Substitutions in a nanobody directed at HypA

The site posed a problem of mixed chemistry: a helix face with small and branched hydrocarbon side chains lay beside a strand with exposed backbone, and charged residues bordered both. A binder had to cover nonpolar surface while accommodating polar groups that water would otherwise satisfy. The target was the hydrogenase maturation factor HypA from the Terrabacteria group. Every structure and binding outcome described here was computed, and none was measured.

Target sequence: MHEASIALALIDVAGDVLREHGAARASALTVRVGQWSSVVPEALAAAFPACAEGTPLAGARLSIERVPGVGECPQHGPVELEVWRGLRCPLCGAPTPRLLQGDELELDQLELDQLELENL

Starting nanobody: EVQLLESGGGLVQPGGSLRLSCAASGFSISSATMSWVRQAPGKGPEWVSGINPDGNYTYYADSVKGRFTISRDNSKNTLYLQMNSLRAEDTAVYYCAKKVEYPGGITYWYRGQGTLVTVSS

Backbone model:
Amino acid sequence: MHEASIALALIDVAGDVLREHGAARASALTVRVGQWSSVVPEALAAAFPACAEGTPLAGARLSIERVPGVGECPQHGPVELEVWRGLRCPLCGAPTPRLLQGDELELDQLELDQLELENL
Amino acid sequence: EVQLLESGGGLVQPGGSLRLSCAASGFSISSATMSWVRQAPGKGPEWVSGINPDGNYTYYADSVKGRFTISRDNSKNTLYLQMNSLRAEDTAVYYCAKKVEYPGGITYWYRGQGTLVTVSS
Repeated sequence: MHEASIALALIDVAGDVLREHGAARASALTVRVGQWSSVVPEALAAAFPACAEGTPLAGARLSIERVPGVGECPQHGPVELEVWRGLRCPLCGAPTPRLLQGDELELDQLELDQLELENL
Repeated sequence: EVQLLESGGGLVQPGGSLRLSCAASGFSISSATMSWVRQAPGKGPEWVSGINPDGNYTYYADSVKGRFTISRDNSKNTLYLQMNSLRAEDTAVYYCAKKVEYPGGITYWYRGQGTLVTVSS
């Protein structure tokens, strides 16, 4: 998925969440992105400001929390994976085909601006 | 419109028990991934427990495993958290949450207003 398209989809979702909470706009957005997701965090962060213009997220700070991959090792149980080793236990090299976490693209938090009613 | 209403919180002594309820409306609880999340005073949110739509898989944070049990009653459209052997560190506002899935693999957790659990001597 192109990161600008992902940014637009996130802004749509955030807009829906804002409406459900009766909020006009947000000052910040936190997103959890798994290390095994296809989303490149730096590219998403670069695309977000332009995509947010003219939306309730205009000018909002984007924070991206990286979620480490955790695999299930037959010998060692849950183990944190290293991206350069792939889906393999870093202790013994056994395959860890079941990913317990690390593929997220999750809208985590919205910080709501207090609406300014006093304009110049 | 989706609504989640948590109840059953209160003051309890260490070693005690509470059962939290989450009344859901606007969707069928059996069609959604549901969870409990807690937030202790001055701390960030902590995931506690989850249940998949089929109810075949229940999940727990290590900190509560063996003491807490997630369940649901589809006929009442209600999610439960049975909390046993409560400790002071379990003091938090507990939120019921529904996983919302959007196109493009985007998710977020819609949560209710929460119910306060205080564990104190």

Residues were numbered sequentially along each chain, without an antibody numbering scheme. The starting design, which served as the first lead, met the target through its CDR3 loop. Binder Y102 rested on target V13, and binder I106 sat among target A9, L10, V13 and L105. The backbone of binder T107 was hydrogen-bonded to the backbone of target L105 and L107. Binder Y108 lay against target V17 and L107 and formed a hydrogen bond with E20.

1. Y108→L, placed in the starting design, seemed from the prediction to be strongly unfavorable to binding. The tyrosine had combined nonpolar contact at target V17 and L107 with a hydrogen bond to E20. Leucine offered a shorter, purely hydrocarbon side chain with nothing for the carboxylate, which may be why the variant could not be placed reliably on the target. Y108 stayed.

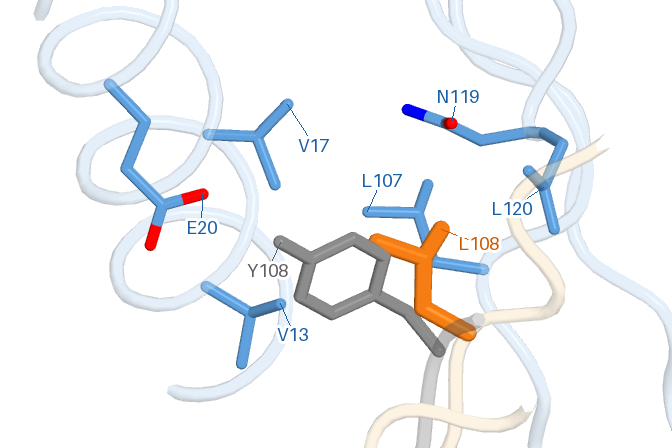
Y108→L near target V17, E20 and L107, with the old side chain in gray, the new one in orange and target residues in blue. Dashes in these pictures mark polar contacts in a single prediction; the text goes by what most predictions agree on, which may be fewer bonds.

2. Carrying G104→N, the binder was predicted to attach about as firmly as the current lead. This CDR3 glycine had only grazed target L105, whereas asparagine reached A9 on the helix. There was evidently room for a side chain, but a polar amide against a methyl group probably gained little. The substitution was not kept.

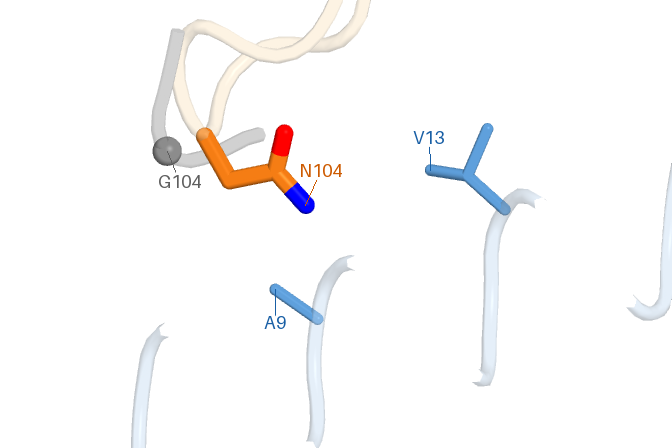
G104→N beside target A9 and V13.

3. With Y102→L, affinity for the target was expected to fall sharply. The tyrosine had covered target V13, and the leucine variant had no dependable bound arrangement. Since leucine is also hydrophobic, the result suggested that the ring's shape, reach or hydroxyl mattered beyond simple nonpolar character. The lead was unchanged.

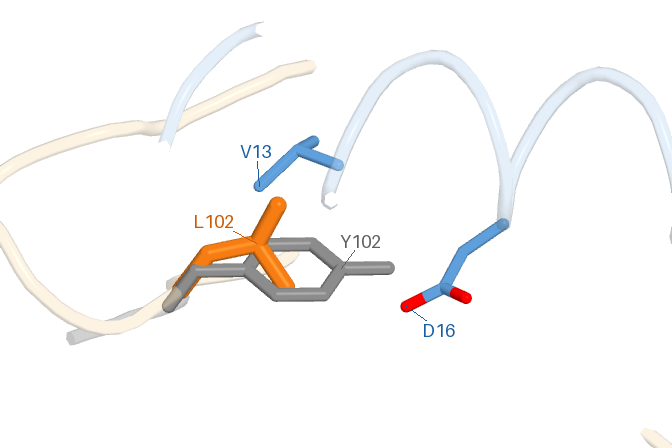
Y102→L, overlaid on the earlier design's pose, with target V13 and D16.

4. Y108→R appeared favorable to binding in the model. Arginine kept the contact with target V17, gave up the one with L107, and replaced the hydrogen bond to E20 with a salt bridge. Its methylene chain and charged tip plausibly suited a helix on which a valine and a glutamate sat one turn apart. This variant became the current lead.

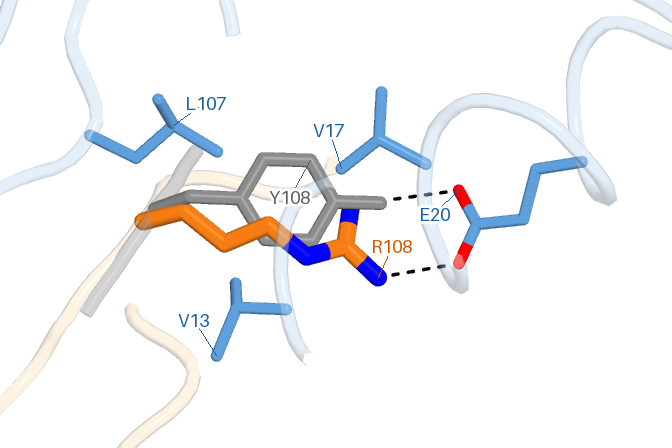
Y108→R among target V13, V17, E20 and L107.

5. Bearing Y57→L/I106→V/T107→Q/Y110→G, the binder was predicted to hold far less firmly. In the lead, Y57 of CDR2 had leaned on target R98, I106 had filled the nonpolar patch between helix and strand, T107 had paired with the strand backbone, and Y110 had brushed target E20. No credible complex emerged for the variant. Valine may have underfilled the patch, but the loss could not be assigned to any one substitution, and none was retained.

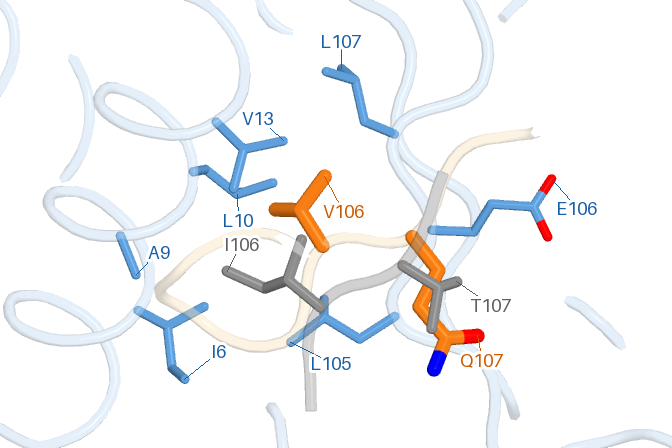
I106→V/T107→Q, overlaid on the earlier design's pose, with target A9, L10, V13, L105 and L107.

6. In the case of Y57→Q, computed affinity stayed about where it was. Tyrosine had lain against target R98, and glutamine formed a hydrogen bond with the same residue. Arginine can partner either an aromatic ring or a hydrogen-bond acceptor, so the exchange was probably an even one. The lead kept Y57.

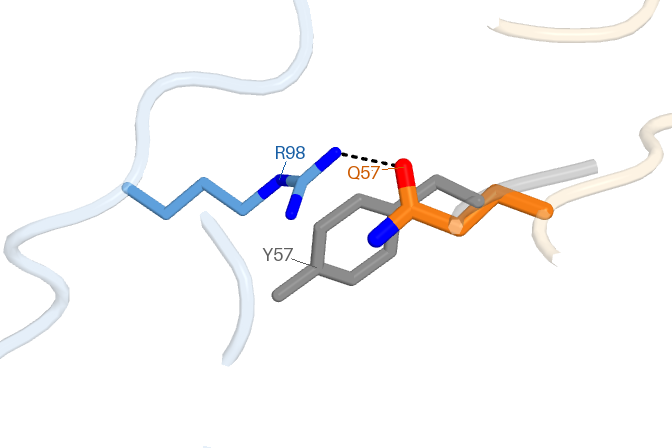
Y57→Q next to target R98.

7. Y57→L/I106→L/T107→S/R108→K, introduced into the current lead, looked highly unfavorable to predicted binding. The original residues had engaged target R98, the nonpolar patch, the strand backbone, and V17 and E20, respectively. The variant's placement was too uncertain to assign new contacts. Lysine preserved the charge but lacked arginine's reach and broad hydrogen-bonding group, and leucine at 57 was a poor chemical partner for target R98. Neither explanation was isolated, and the set was dropped.

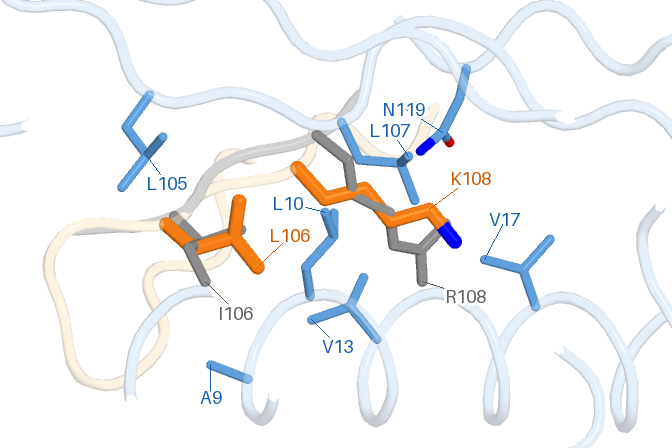
I106→L/R108→K with target A9, L10, V13, V17, L105 and L107.

8. Carrying R108→T, the binder was expected to attach less firmly. The contact with target V17 and the salt bridge to E20 disappeared, and threonine instead formed a hydrogen bond to the backbone of target L107. Elsewhere, binder Y59 settled against target L100. These gains apparently did not make up for a side chain too short to reach the glutamate. R108 was retained.

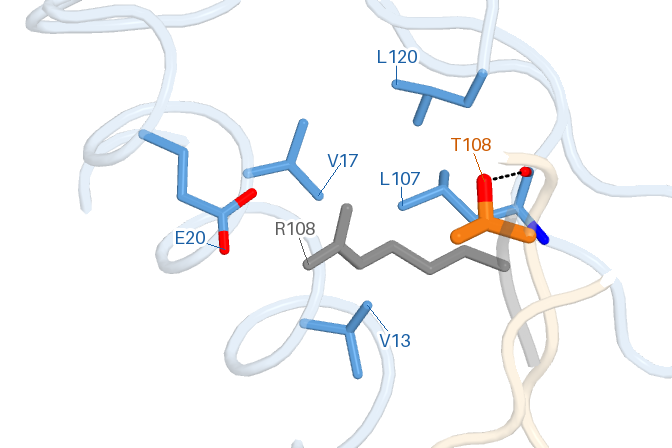
R108→T near target V13, V17, E20 and L107.

9. With R108→V, predicted affinity dropped steeply. Valine could neither preserve the salt bridge to target E20 nor make the hydrogen bond that the similarly sized threonine had found, and no well-defined complex resulted. Together with leucine in step 1, this suggested that hydrocarbon alone was inadequate here despite the nearby target V17. The lead stood.

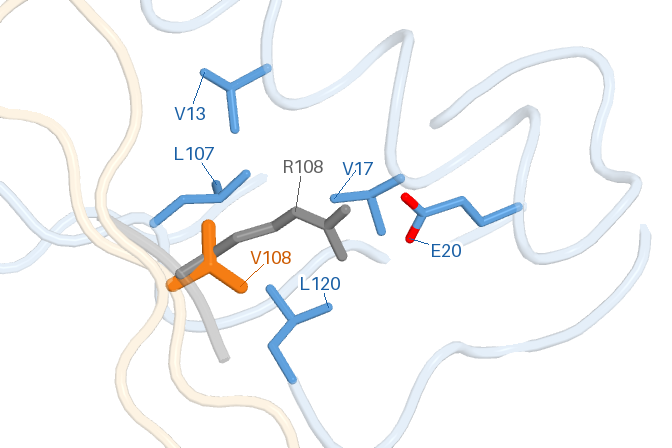
R108→V with target V13, V17, E20 and L107.

10. Y59→A seemed inconsequential for modelled binding. This CDR2 tyrosine had made only glancing contact with target R98, and alanine made no persistent contact at all. That a whole ring could go with so little effect suggested a peripheral role in this lead. The substitution was not carried forward.

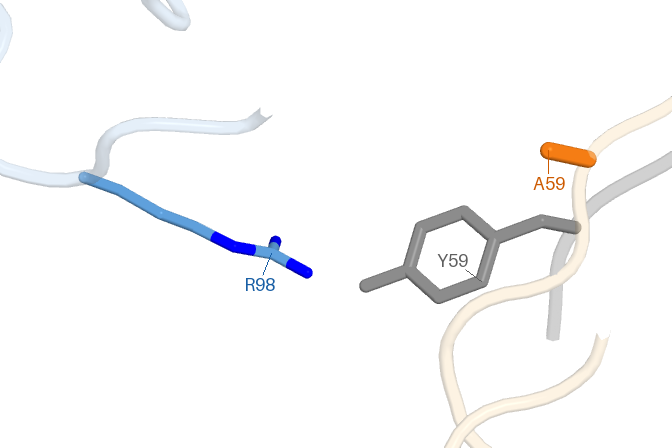
Y59→A near target R98.

11. Bearing G55→D, the binder was predicted to attach more firmly. The glycine in CDR2 had had no lasting contact with the target, whereas aspartate formed a salt bridge with R98 in a target loop. Nearby, binder Y57 gained contact with target E72 and L100, including a hydrogen bond to E72. The new charge pair may have drawn CDR2 into a closer fit. The variant, now holding D55 and R108, became the current lead.

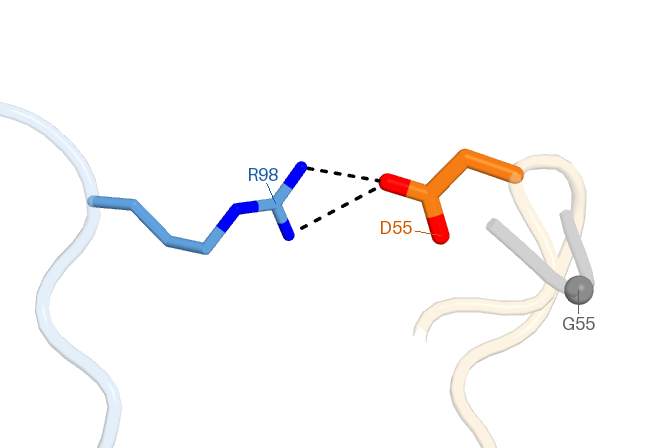
G55→D and target R98, with the earlier binder laid onto the new pose.

12. In the event of Y57→R/Y102→L/I106→L/R108→N, affinity was expected to decrease greatly. The replaced residues had touched target E72, R98 and L100 on the CDR2 side, and the nonpolar patch, V17 and E20 on the CDR3 side. The variant had no trustworthy docked position. Y102→L had already been damaging alone and asparagine removed the charge at 108, so both were plausible causes, though their shares could not be separated. The lead was unchanged.

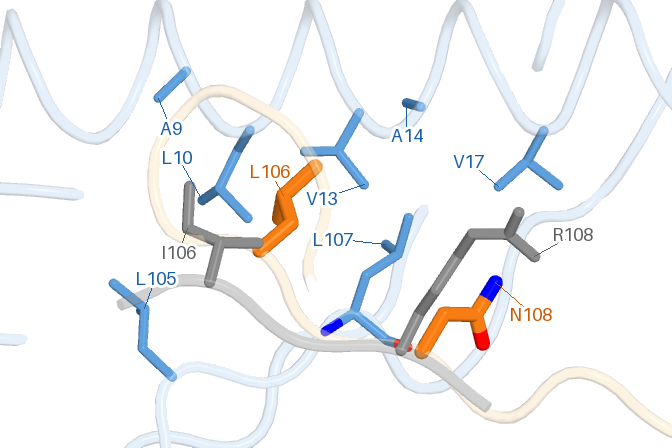
I106→L/R108→N, overlaid on the earlier design's pose, with target A9, L10, V13, V17 and L105.

13. Y102→N, placed in the current lead, appeared strongly unfavorable to computed binding. With the ring removed from target V13, the model again failed to settle on a complex. A polar replacement had now fared as poorly as a nonpolar one, which pointed to a need for tyrosine's large flat surface or its length. Y102 stayed.

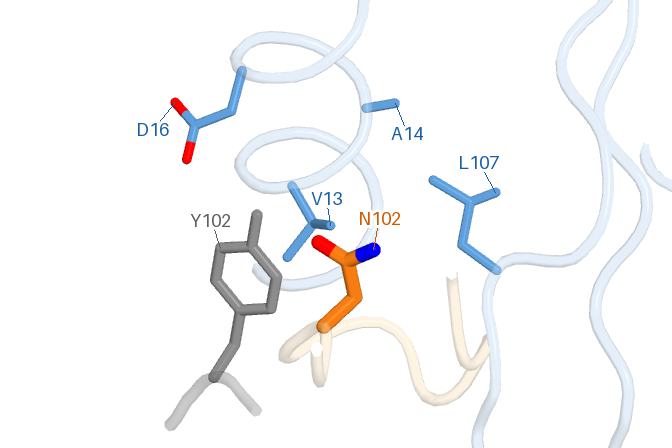
Y102→N, overlaid on the earlier design's pose, with target V13, A14 and D16.

14. Carrying G105→Q, the binder was predicted to hold less firmly. Glycine and glutamine each only skimmed target L105, so the contacts did not explain the decline. One possibility was that CDR3 relied on a backbone conformation that glycine adopts more easily than other residues. The glycine was kept.

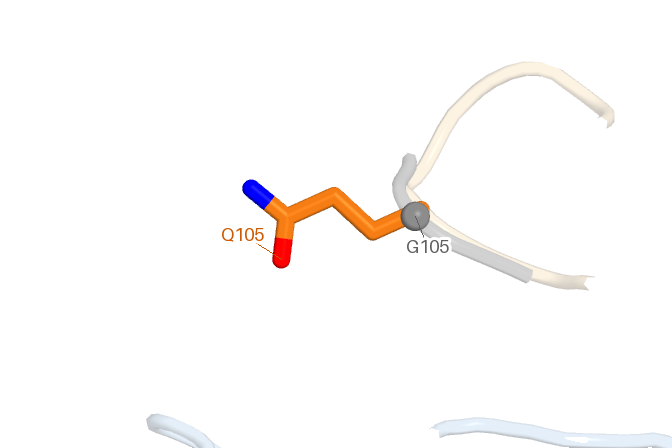
G105→Q, with no target residue close enough to be drawn.

15. With V100→L/G104→L/I106→L/T107→S, predicted affinity increased. Binder position 100 made no stable target contact before or after. Binder L104 lay on target S5 and I6, where glycine had only grazed target I6 and L105. Binder L106 occupied the same patch as isoleucine, and S107 preserved the backbone pairing with the strand. Elsewhere, binder Y102 gained a hydrogen bond to target D16, and binder R108 reached target V13. Broader coverage of the helix was a plausible cause, although no single substitution could be credited. All four entered the current lead.

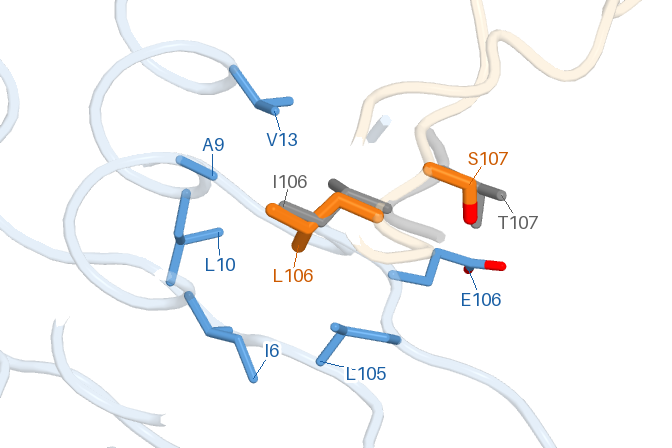
I106→L/T107→S with target I6, A9, L10, V13, L105 and E106.

16. G105→L seemed very unfavorable to binding in the prediction. The glycine had had only marginal contact with target L105, yet replacing it left the binder without a reliable placement. As with glutamine in step 14, lost contacts could not account for this, and loop geometry or lack of room was the likelier reason. Binder G105 remained.

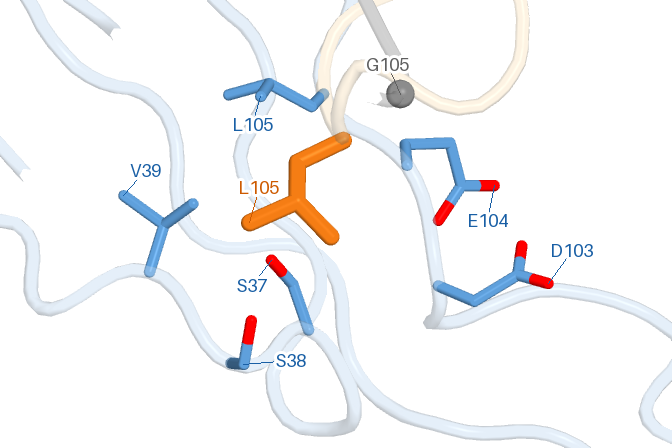
G105→L, overlaid on the earlier design's pose, with target S37, S38, V39, D103, E104 and L105.

17. Bearing L104→Y, the binder was expected to attach with about equal firmness. Tyrosine covered target S5 and I6, as leucine had, and extended to A9. This end of the helix apparently accepted either an aliphatic or an aromatic side chain, with no clear benefit from the added bulk. The lead kept L104.

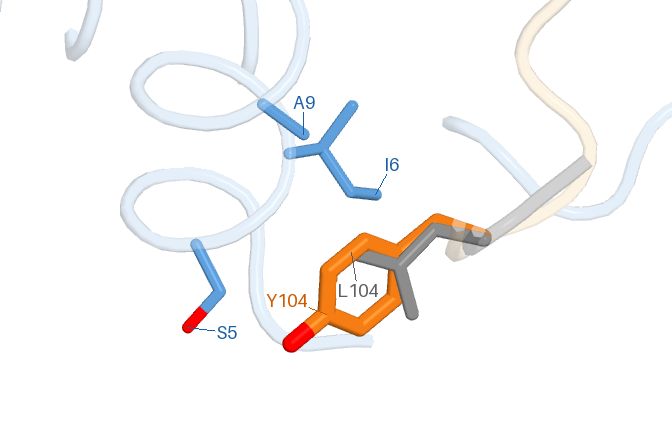
L104→Y beside target S5, I6 and A9.

18. In the case of L104→T, computed affinity decreased. Threonine touched target A9 in place of S5 and I6, and the hydrogen bond between binder Y102 and target D16 was lost. Like asparagine in step 2, this small polar residue reached only A9, suggesting that a larger side chain helped seat the loop along the helix. L104 was retained.

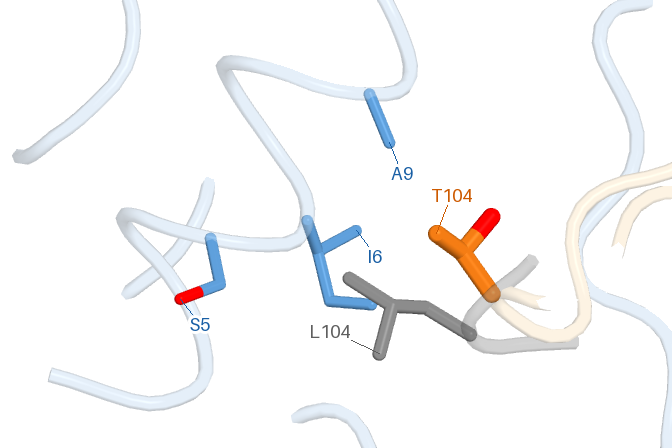
L104→T beside target S5, I6 and A9.

The best design overall was the lead from step 15, which carried G55→D/V100→L/G104→L/I106→L/T107→S/Y108→R. It was predicted to bind far better than the starting nanobody, and its interface was modelled with moderate confidence.

Final sequence: EVQLLESGGGLVQPGGSLRLSCAASGFSISSATMSWVRQAPGKGPEWVSGINPDDNYTYYADSVKGRFTISRDNSKNTLYLQMNSLRAEDTAVYYCAKKLEYPLGLSRWYRGQGTLVTVSS

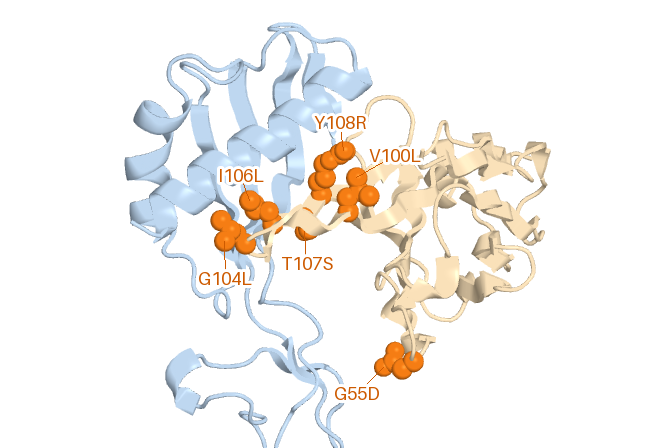
The whole final complex, with the target in pale blue, the binder in pale orange and the side chains that differ from the start as orange spheres.

Taken together, the predictions favored a CDR3 that covered the nonpolar helix face while pairing with the neighboring strand. At its center, binder position 106 held leucine or isoleucine against target A9, L10, V13 and L105. Binder position 107, as serine or threonine, bonded to the strand through its backbone. At binder 104, a large residue such as leucine or tyrosine over target S5 and I6 was preferred to threonine. Tyrosine was favored at binder 102, where it met target V13 and D16, and glycine at binder 105.

Around that core, the predictions favored complementary charges: arginine at binder 108, lying across target V17 to reach E20, and aspartate at binder 55, facing target R98. Binder Y57 added contact with target E72, R98 and L100, although glutamine had served about as well before D55 was introduced, and Y59 had been dispensable at that stage. Binder P45 and W109 contacted target N119 and E106, respectively, but were never varied. The changes to avoid, according to the predictions, were short or purely hydrocarbon side chains at binder 108, smaller nonaromatic residues at 102, and bulky replacements for the glycine at 105.